Target: tRNA(fMet)-specific endonuclease VapC

Target sequence: MIYVLDTHVLIWYFIGSKRLKRKLREKIEEVRNAGGRLLVPTIVLAEALAIAEKGKVKFDFQDMYQLIKNESEFEIISFSPEILEEVLHTQIPEIHDRIIVATAKFYKAWILTKDKIIRESGEVEKL

Starting nanobody (both chains numbered sequentially): QVQLQESGGGLVQAGGSLRLSCAASGTTSSIKSSGWYRQAPGKERELVAGINSFGITNYADSVKGRFTISRDNAKNTVYLQMNSLKPEDTAVYYCAVATELDLDLDPDKLYWGQGTQVTVSS

This is the structural model for those sequences.
């Protein structure tokens, strides 16, 4: 059970936001309890940092980052040349989303996202 | 049922520091998030700082960098360290807790303390 988290799903999970649909929150908890893998691409962390710095969503990024680093269910995934090869074959308009989807494709993972463009792309399994 | 007892308020000169404490008793195992609100005369009650059971914090822009929220789980106590205090920080400070993880600490879902006065003189 391998799942990639997009940026808003990651943030909303950790801050307890009601914006995270119950089904997605329950899936994350199910994966954690079953010893599955929750992949966090470094581009997702970079976007979360930008969101925290802009102040639109109030949370301390360092708190979240340290928790992710220290929890065994979360695995930080670097944007590698191998993933870049997958980006070349991924048809998503926005580059950050394209990298996230390509990461999921590379790991044969499902993606946890609310993004309609990603969900409708047919590029990757989604929940 | 959860009961909250605040302490640590008082009168302090501008630039000074205070540490507020909020001790929880009762069914404390259900608490998932905690925070501090304040209400100045003639103003609405506002969230100052929050912390959830994951340890993720948030702060009002007006206090970021000066106030620090923390928890001592063994004592069921939440603290607010207030440094570099300004006259604008004068308010009644309320401890609040929720059974939800949500850092926004929805006021309609909170258990409230009775409040402690903080007065910052110029």
């Amino acid at each position: 059970m391998i799942y990639v988290l997009d940026t808003h799903v990651l943030i909303w999970y950790f801050i307890g936001s009601k914006r995270l649909k119950r089904k997605l929150r329950e899936k994350i908890e199910e994966v954690r309890n079953a010893g599955g893998r929750l992949l966090v691409p470094t581009i997702v962390l970079a976007e979360a940092l930008a969101i925290a710095e802009k102040g639109k969503v109030k949370f301390d990024f360092q708190d979240m980052y340290q928790l992710i680093k220290n929890e065994s269910e979360f695995e930080i995934i670097s944007f590698s040349p191998e993933i870049l090869e997958e980006v070349l074959h991924t048809q998503i308009p926005e580059i950050h989303d394209r990298i996230i989807v390509a990461t999921a494709k590379f790991y044969k993972a499902w993606i946890l996202t609310k993004d309609k463009i990603i969900r409708e792309s047919g590029e990757v399994e989604k929940l | 049922q959860v009961q909250l007892q605040e302490s640590g308020g008082g009168l302090v000169q501008a630039g000074g520091s205070l540490r507020l404490s909020c001790a929880a008793s009762g069914t404390t195992s259900s608490i998932k998030s905690s925070g501090w609100y304040r209400q100045a005369p003639g103003k609405e009650r506002e969230l100052v700082a929050g912390i959830n059971s994951f340890g993720i914090t948030n702060y009002a822009d007006s206090v970021k960098g000066r106030f620090t929220i923390s928890r001592d789980n063994a004592k069921n106590t939440v603290y607010l360290q207030m440094n570099s205090l300004k006259p604008e920080d004068t308010a009644v400070y309320y401890c609040a807790v929720a059974t939800e993880l949500d850092l926004d600490l929805d006021p309609d879902k909170l258990y409230w303390g009775q409040g402690t006065q903080v007065t910052v003189s110029s």

All structures and binding outcomes here are computed predictions, and none comes from an assay.

## Variant 1

Q: How does N58S, in the binder's CDR2, compare with the starting design, the first incumbent?

A: By the model, it is far less likely to bind. The binder's N58 packs against K58 in a target loop, whereas the serine variant cannot be placed with confidence. The shorter side chain may lose some packing, though the contacts do not explain so large a drop.

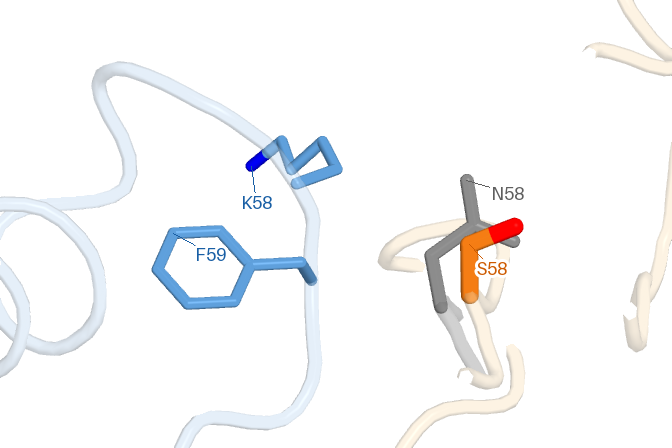
N58S beside target K58 and F59, with the old side chain gray, the new one orange and target residues blue. Here and below, any dashes link polar atoms that lie close in one sampled model; a bond that most other predictions lack is treated as absent in the text.

## Variant 2

Q: What does N58Y do at the same position?

A: It makes predicted binding less likely, and no reliable pose emerges. Tyrosine is much bulkier than asparagine and may not fit the space beside target K58.

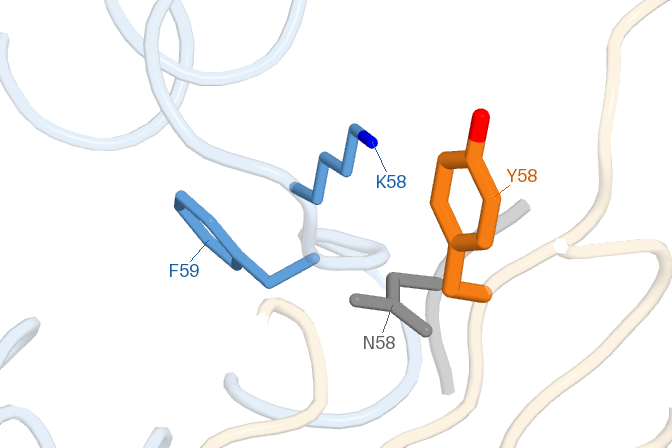
N58Y with target K58 and F59.

## Variant 3

Q: How does F54W/G55F/L101I, spanning CDR2 and CDR3, fare?

A: The model finds it less likely to bind. In the incumbent, F54 rests against the target's helical residues Y13, F14 and L67, G55 grazes target D63, and L101 lies against target G16. Larger rings at 54 and 55 could crowd the interface, but the pose is uncertain and no single substitution can be blamed.

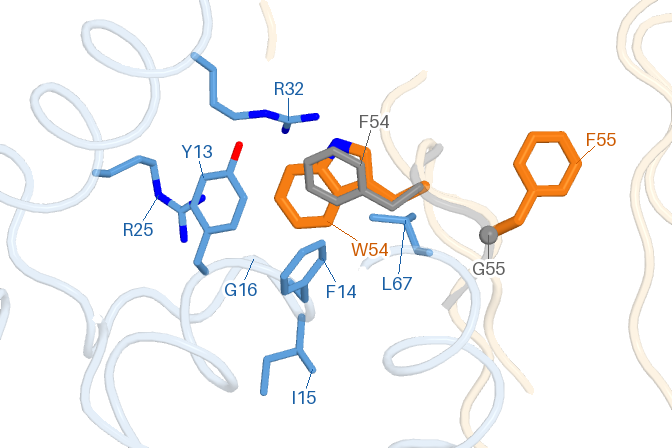
F54W and G55F laid onto the earlier pose, with target residues including Y13, F14 and L67.

## Variant 4

Q: What follows from G55H/K109Y?

A: This pair is far less likely to bind, by the model, and has no dependable pose. Replacing the binder's CDR3 residue K109 removes a positive charge near target K18, which in principle should help. Histidine at 55, however, may disturb a backbone shape that glycine permits. The two effects cannot be separated.

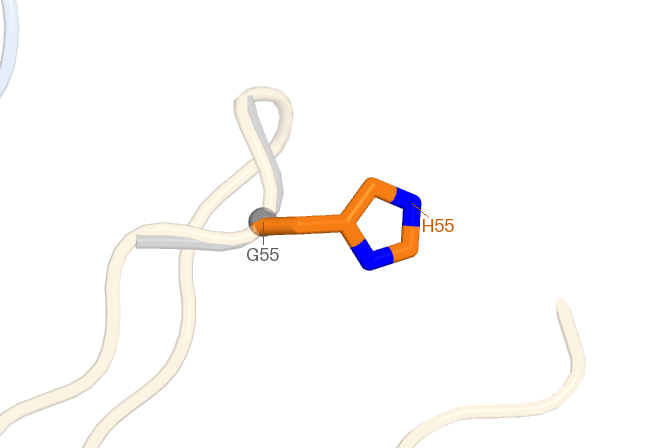
G55H laid onto the earlier pose, with no target residue near enough to draw.

## Variant 5

Q: What is the effect of F54L alone?

A: Binding becomes far less likely in the model, which no longer settles on a pose. Leucine is still hydrophobic, but it lacks the flat ring that F54 sets against target Y13, F14 and L67. Shape probably matters here as well as hydrophobicity.

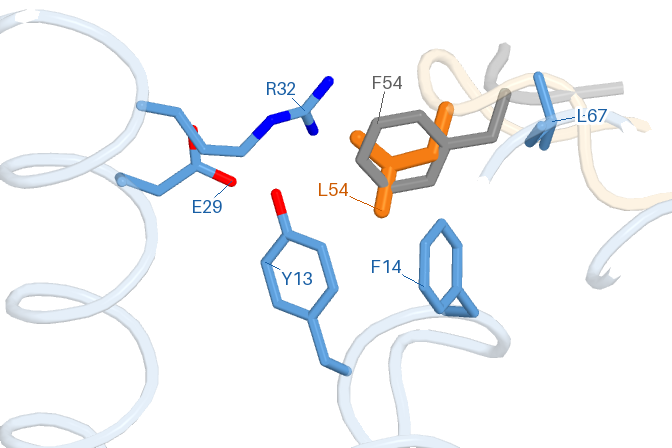
F54L with target residues including Y13, F14 and L67.

## Variant 6

Q: And F54H?

A: It too is predicted to be far less likely to bind, with no trustworthy pose. Histidine supplies a ring, but a smaller and more polar one. Together with the leucine result, this suggests that the target patch suits a nonpolar aromatic side chain.

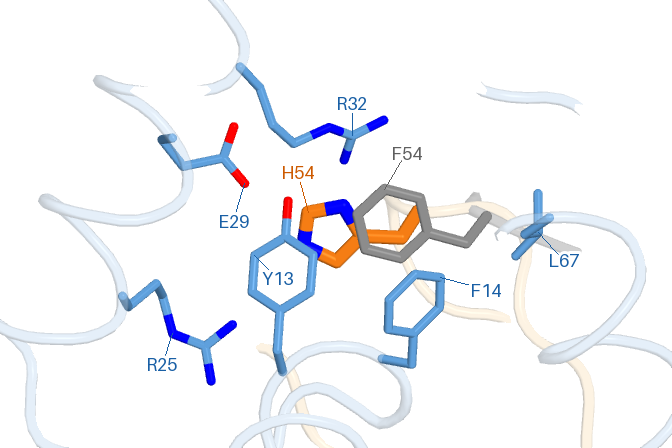
F54H with target residues including Y13, F14 and L67.

## Variant 7

Q: How does T57R, in CDR2, compare with the incumbent?

A: It is more likely to bind, by the model, and becomes the incumbent. The backbone of the binder's T57 hydrogen-bonds to the backbone of target D60 and to target D63, while its side chain also hydrogen-bonds to D63. Arginine keeps the backbone bonds and turns the side-chain contact into a salt bridge. Pairing a positive charge with this acidic residue is the likely source of the gain.

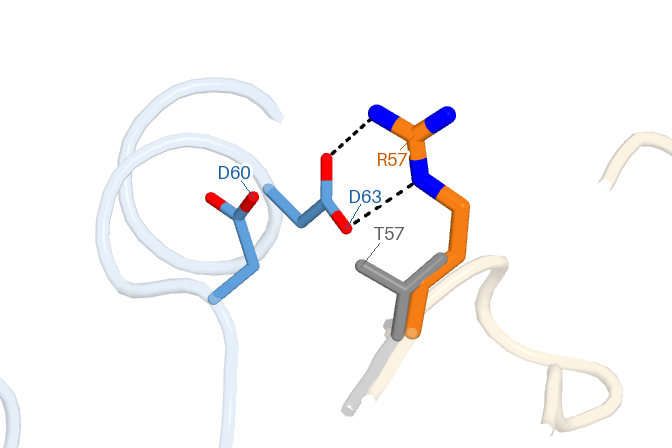
T57R with target D60 and D63.

## Variant 8

Q: With R57 in place, what does N58A/D106E do?

A: The model rates it more likely to bind, so both substitutions enter the incumbent. The binder's A58 packs against target K58 as asparagine did, and I56 gains a contact with target L67. Position 106, in CDR3, has no consistent target contact as either aspartate or glutamate.

Alanine's methyl group might suit the hydrocarbon part of the lysine better than serine's hydroxyl does. But serine was tried in a different background, and neither new substitution is tested alone, so the credit stays with the pair.

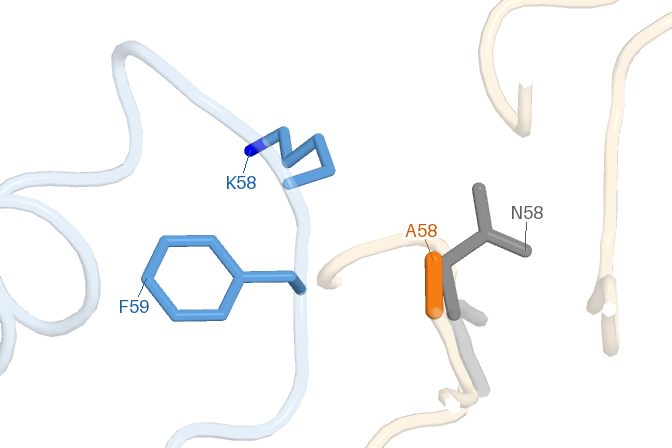
N58A with target K58 and F59.

## Variant 9

Q: How does F54L/I56A/E100Y fare?

A: It is far less likely to bind in the model, and its pose is unresolved. In the incumbent, F54 contacts target Y13 and F14, I56 lies against target F14, D63, M64 and L67, and E100 only brushes target K18. Shrinking both CDR2 side chains probably strips away hydrophobic packing. F54L was already damaging alone, so the other substitutions cannot be judged.

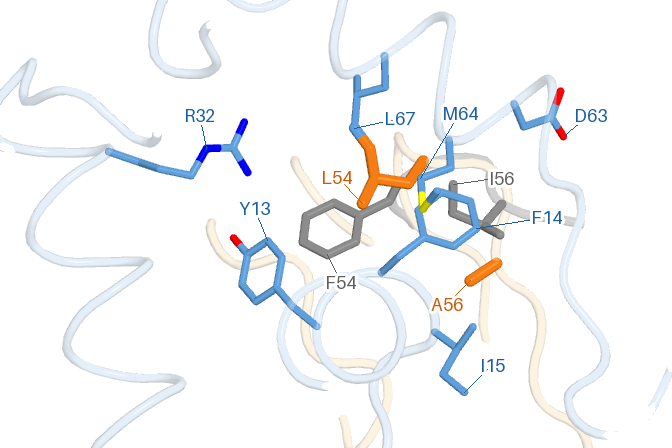
I56A and F54L with target residues including Y13, F14, M64 and L67.

## Variant 10

Q: What happens with I56K?

A: The computed outcome is a design far less likely to bind, with no convincing placement. Although target D63 is nearby, the binder's I56 otherwise touches nonpolar F14, M64 and L67. Lysine would bring a charge into that patch and give up isoleucine's compact, branched shape.

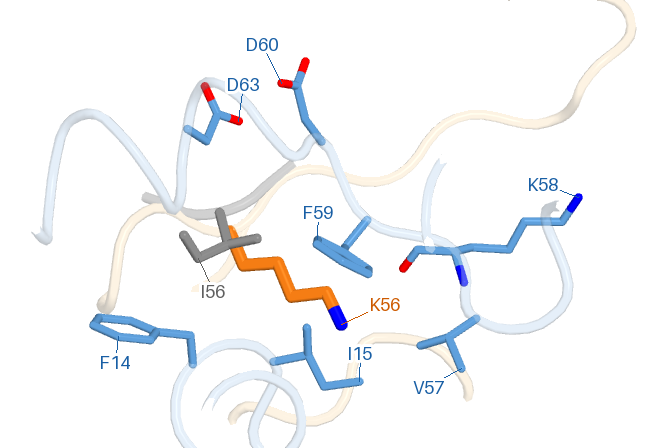
I56K laid onto the earlier pose, with target residues including F14, D60 and D63.

## Variant 11

Q: What does L101I/D102N/L103A do in CDR3?

A: It leaves the binder less likely to bind, by the model. In the incumbent, L101 and D102 pack against target G16, and L103 makes a backbone hydrogen bond with target I15. Afterward, I101 and A103 have no lasting contact, and N102 only skims target I15 through K18. The loop appears to loosen, although the responsible substitution is not isolated.

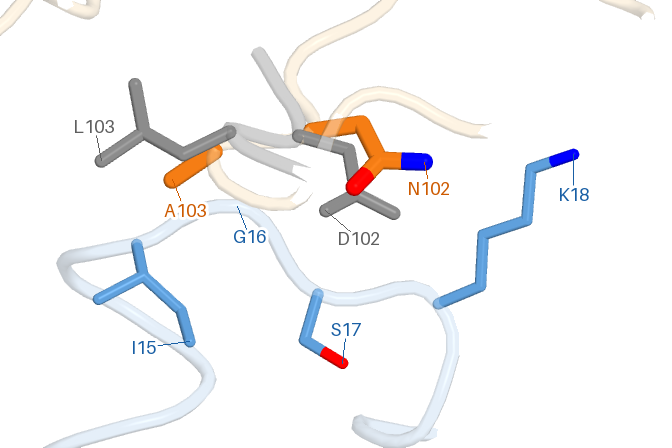
D102N and L103A with target I15, G16, S17 and K18.

## Variant 12

Q: What does the reversion R57T do, with A58 and E106 retained?

A: The model judges it far less likely to bind. Threonine preserves the backbone bonds to target D60 and D63, and both packs against and hydrogen-bonds to D63. The salt bridge disappears, however, as does the contact between binder I56 and target L67. This supports the inference that the charge pair matters in this background too.

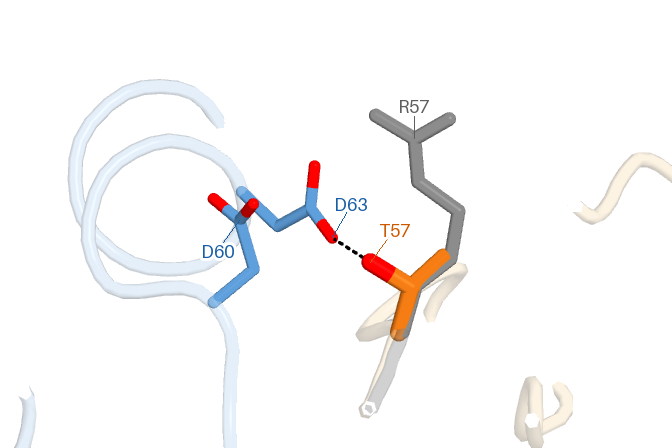
R57T with target D60 and D63.

## Variant 13

Q: How does R57G/L101R/L103P compare?

A: Predicted binding is far less likely, and no pose is well supported. Glycine cannot form the salt bridge to target D63. Arginine at 101 brings positive charge toward the loop bearing target K18, and proline at 103 restricts a backbone that had bonded to target I15. Any of these could contribute.

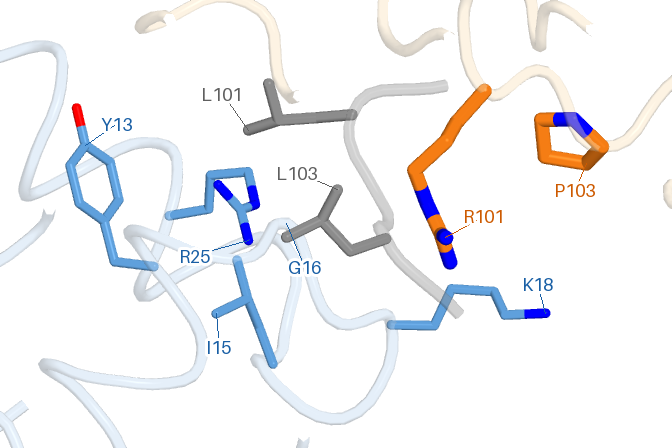
L101R and L103P laid onto the earlier pose, with target residues including I15, G16 and K18.

## Variant 14

Q: What does D102N do by itself?

A: By the model, it is about as likely to bind as the incumbent, which stays. Asparagine packs against target G16 as aspartate does, although binder L103 loses its backbone bond to target I15. The charge at 102 therefore seems dispensable, and the drop in variant 11 probably involves L101I, L103A or the combination.

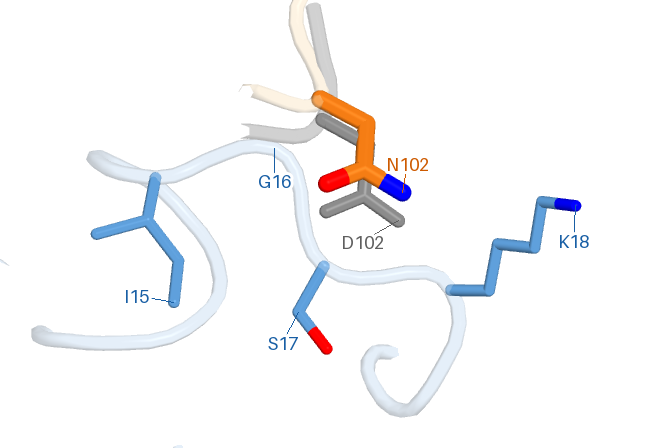
D102N with target I15, G16, S17 and K18.

## Variant 15

Q: What is the outcome of R57S?

A: The serine variant is less likely to bind in the model. It keeps the backbone bonds to target D60 and D63 but trades the salt bridge for an ordinary hydrogen bond. As with threonine, a hydroxyl appears to be an incomplete substitute for the charge. The contacts do not explain why serine costs less than threonine.

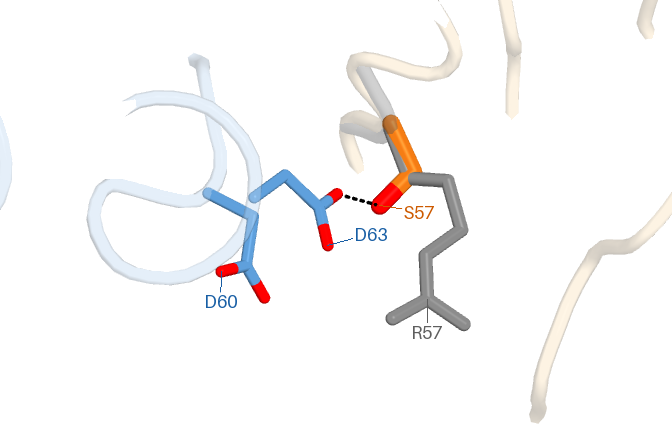
R57S with target D60 and D63.

## Variant 16

Q: How does G55I/R57I fare?

A: It comes out far less likely to bind, by the model, and cannot be positioned reliably. Isoleucine at 57 offers target D63 neither a charge nor a side-chain hydrogen bond, while isoleucine at 55 adds bulk where glycine barely met that residue. Losing arginine is costly on its own, so the share due to G55I is unknown.

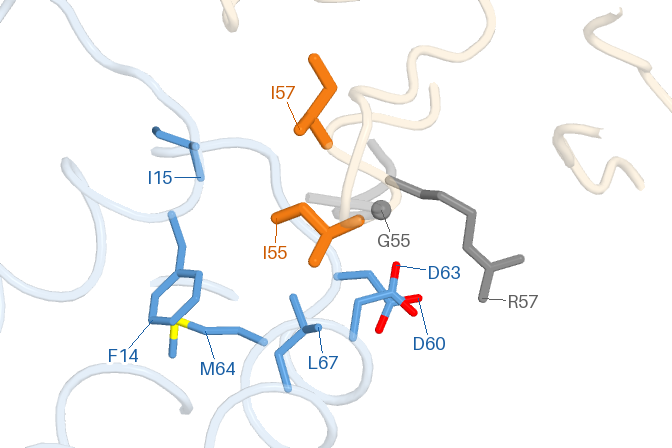
R57I and G55I laid onto the earlier pose, with target residues including F14, D60 and D63.

## Variant 17

Q: What follows from R57W/L103K/D104N?

A: The model makes it far less likely to bind and finds no firm pose. Tryptophan is large but cannot replace the salt bridge to target D63. L103K puts a charge at the position bonded to nonpolar target I15, and D104N alters a residue with no regular target contact. The lost arginine is a plausible cause, though perhaps not the only one.

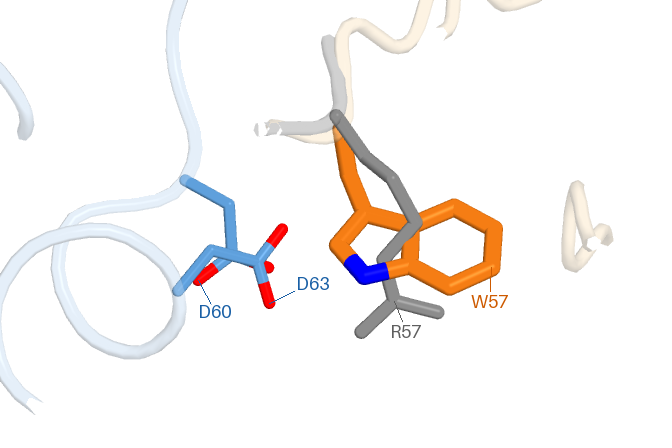
R57W laid onto the earlier pose, with target D60 and D63.

## Variant 18

Q: What does Y59H/L101F/D102G, in CDR2 and CDR3, do?

A: It is more likely to bind, by the model, and becomes the incumbent. The binder's Y59 only grazed target K58, and H59 makes no persistent contact. In CDR3, L101 and D102 had both packed against target G16. Now F101 packs against target K18, and G102 forms a backbone-to-backbone hydrogen bond with G16.

Elsewhere, binder D104 packs against and hydrogen-bonds to target S17, F54 regains target L67, and K109 no longer sits near the like charge of target K18. Glycine's flexibility may let the loop settle closer while phenylalanine covers the lysine's hydrocarbon chain, but no substitution can be credited separately.

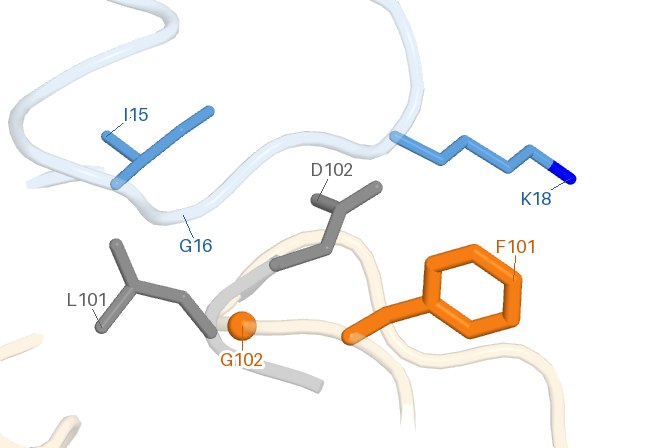
L101F and D102G with target I15, G16 and K18, the old binder laid onto the new pose.

## What the target wants

The best design is variant 18, which carries T57R/N58A/Y59H/L101F/D102G/D106E. By the model, it is far more likely to bind than the starting nanobody, and its interface is predicted with moderate confidence.

Final sequence: QVQLQESGGGLVQAGGSLRLSCAASGTTSSIKSSGWYRQAPGKERELVAGINSFGIRAHADSVKGRFTISRDNAKNTVYLQMNSLKPEDTAVYYCAVATEFGLDLEPDKLYWGQGTQVTVSS

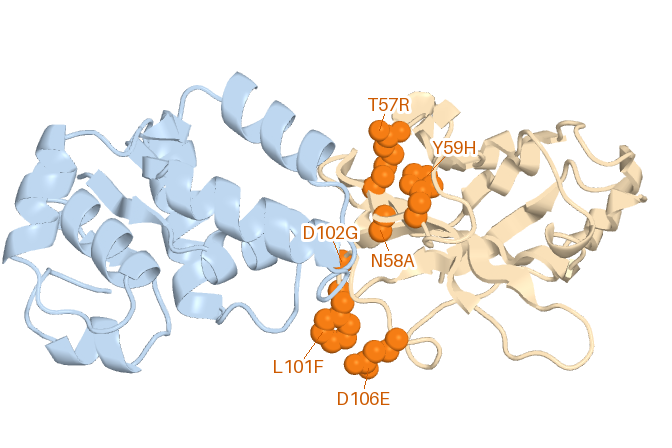
The whole final complex, with the target pale blue, the binder pale orange and side chains that differ from the start as orange spheres.

The predictions favor a hydrophobic core in CDR2, with phenylalanine at binder position 54 and isoleucine at 56 covering target Y13, F14, M64 and L67. Beside it they favor arginine at 57, paired with target D63. These choices have the clearest support from single substitutions. In the final model, binder N52 also hydrogen-bonds to the backbone of target F14, while A58 packs against target K58 and framework D61 forms a salt bridge with it.

For CDR3, the predictions favor a loop that follows the target from I15 to R19. Binder F101 rests on K18, G102 and L103 bond to the backbones of G16 and I15, and L103 also packs against I15. Acidic side chains complement the basic end of this stretch, with binder D104 pairing with R19 and E106 with K18. The evidence here is less direct, because these features arise from combined substitutions.

The predictions argue against leucine or histidine at binder position 54, lysine at 56, an uncharged residue at 57, and serine or tyrosine at 58. Every variant that replaces G55 or L103 also fares worse, though always alongside other changes, so keeping both is the cautious choice.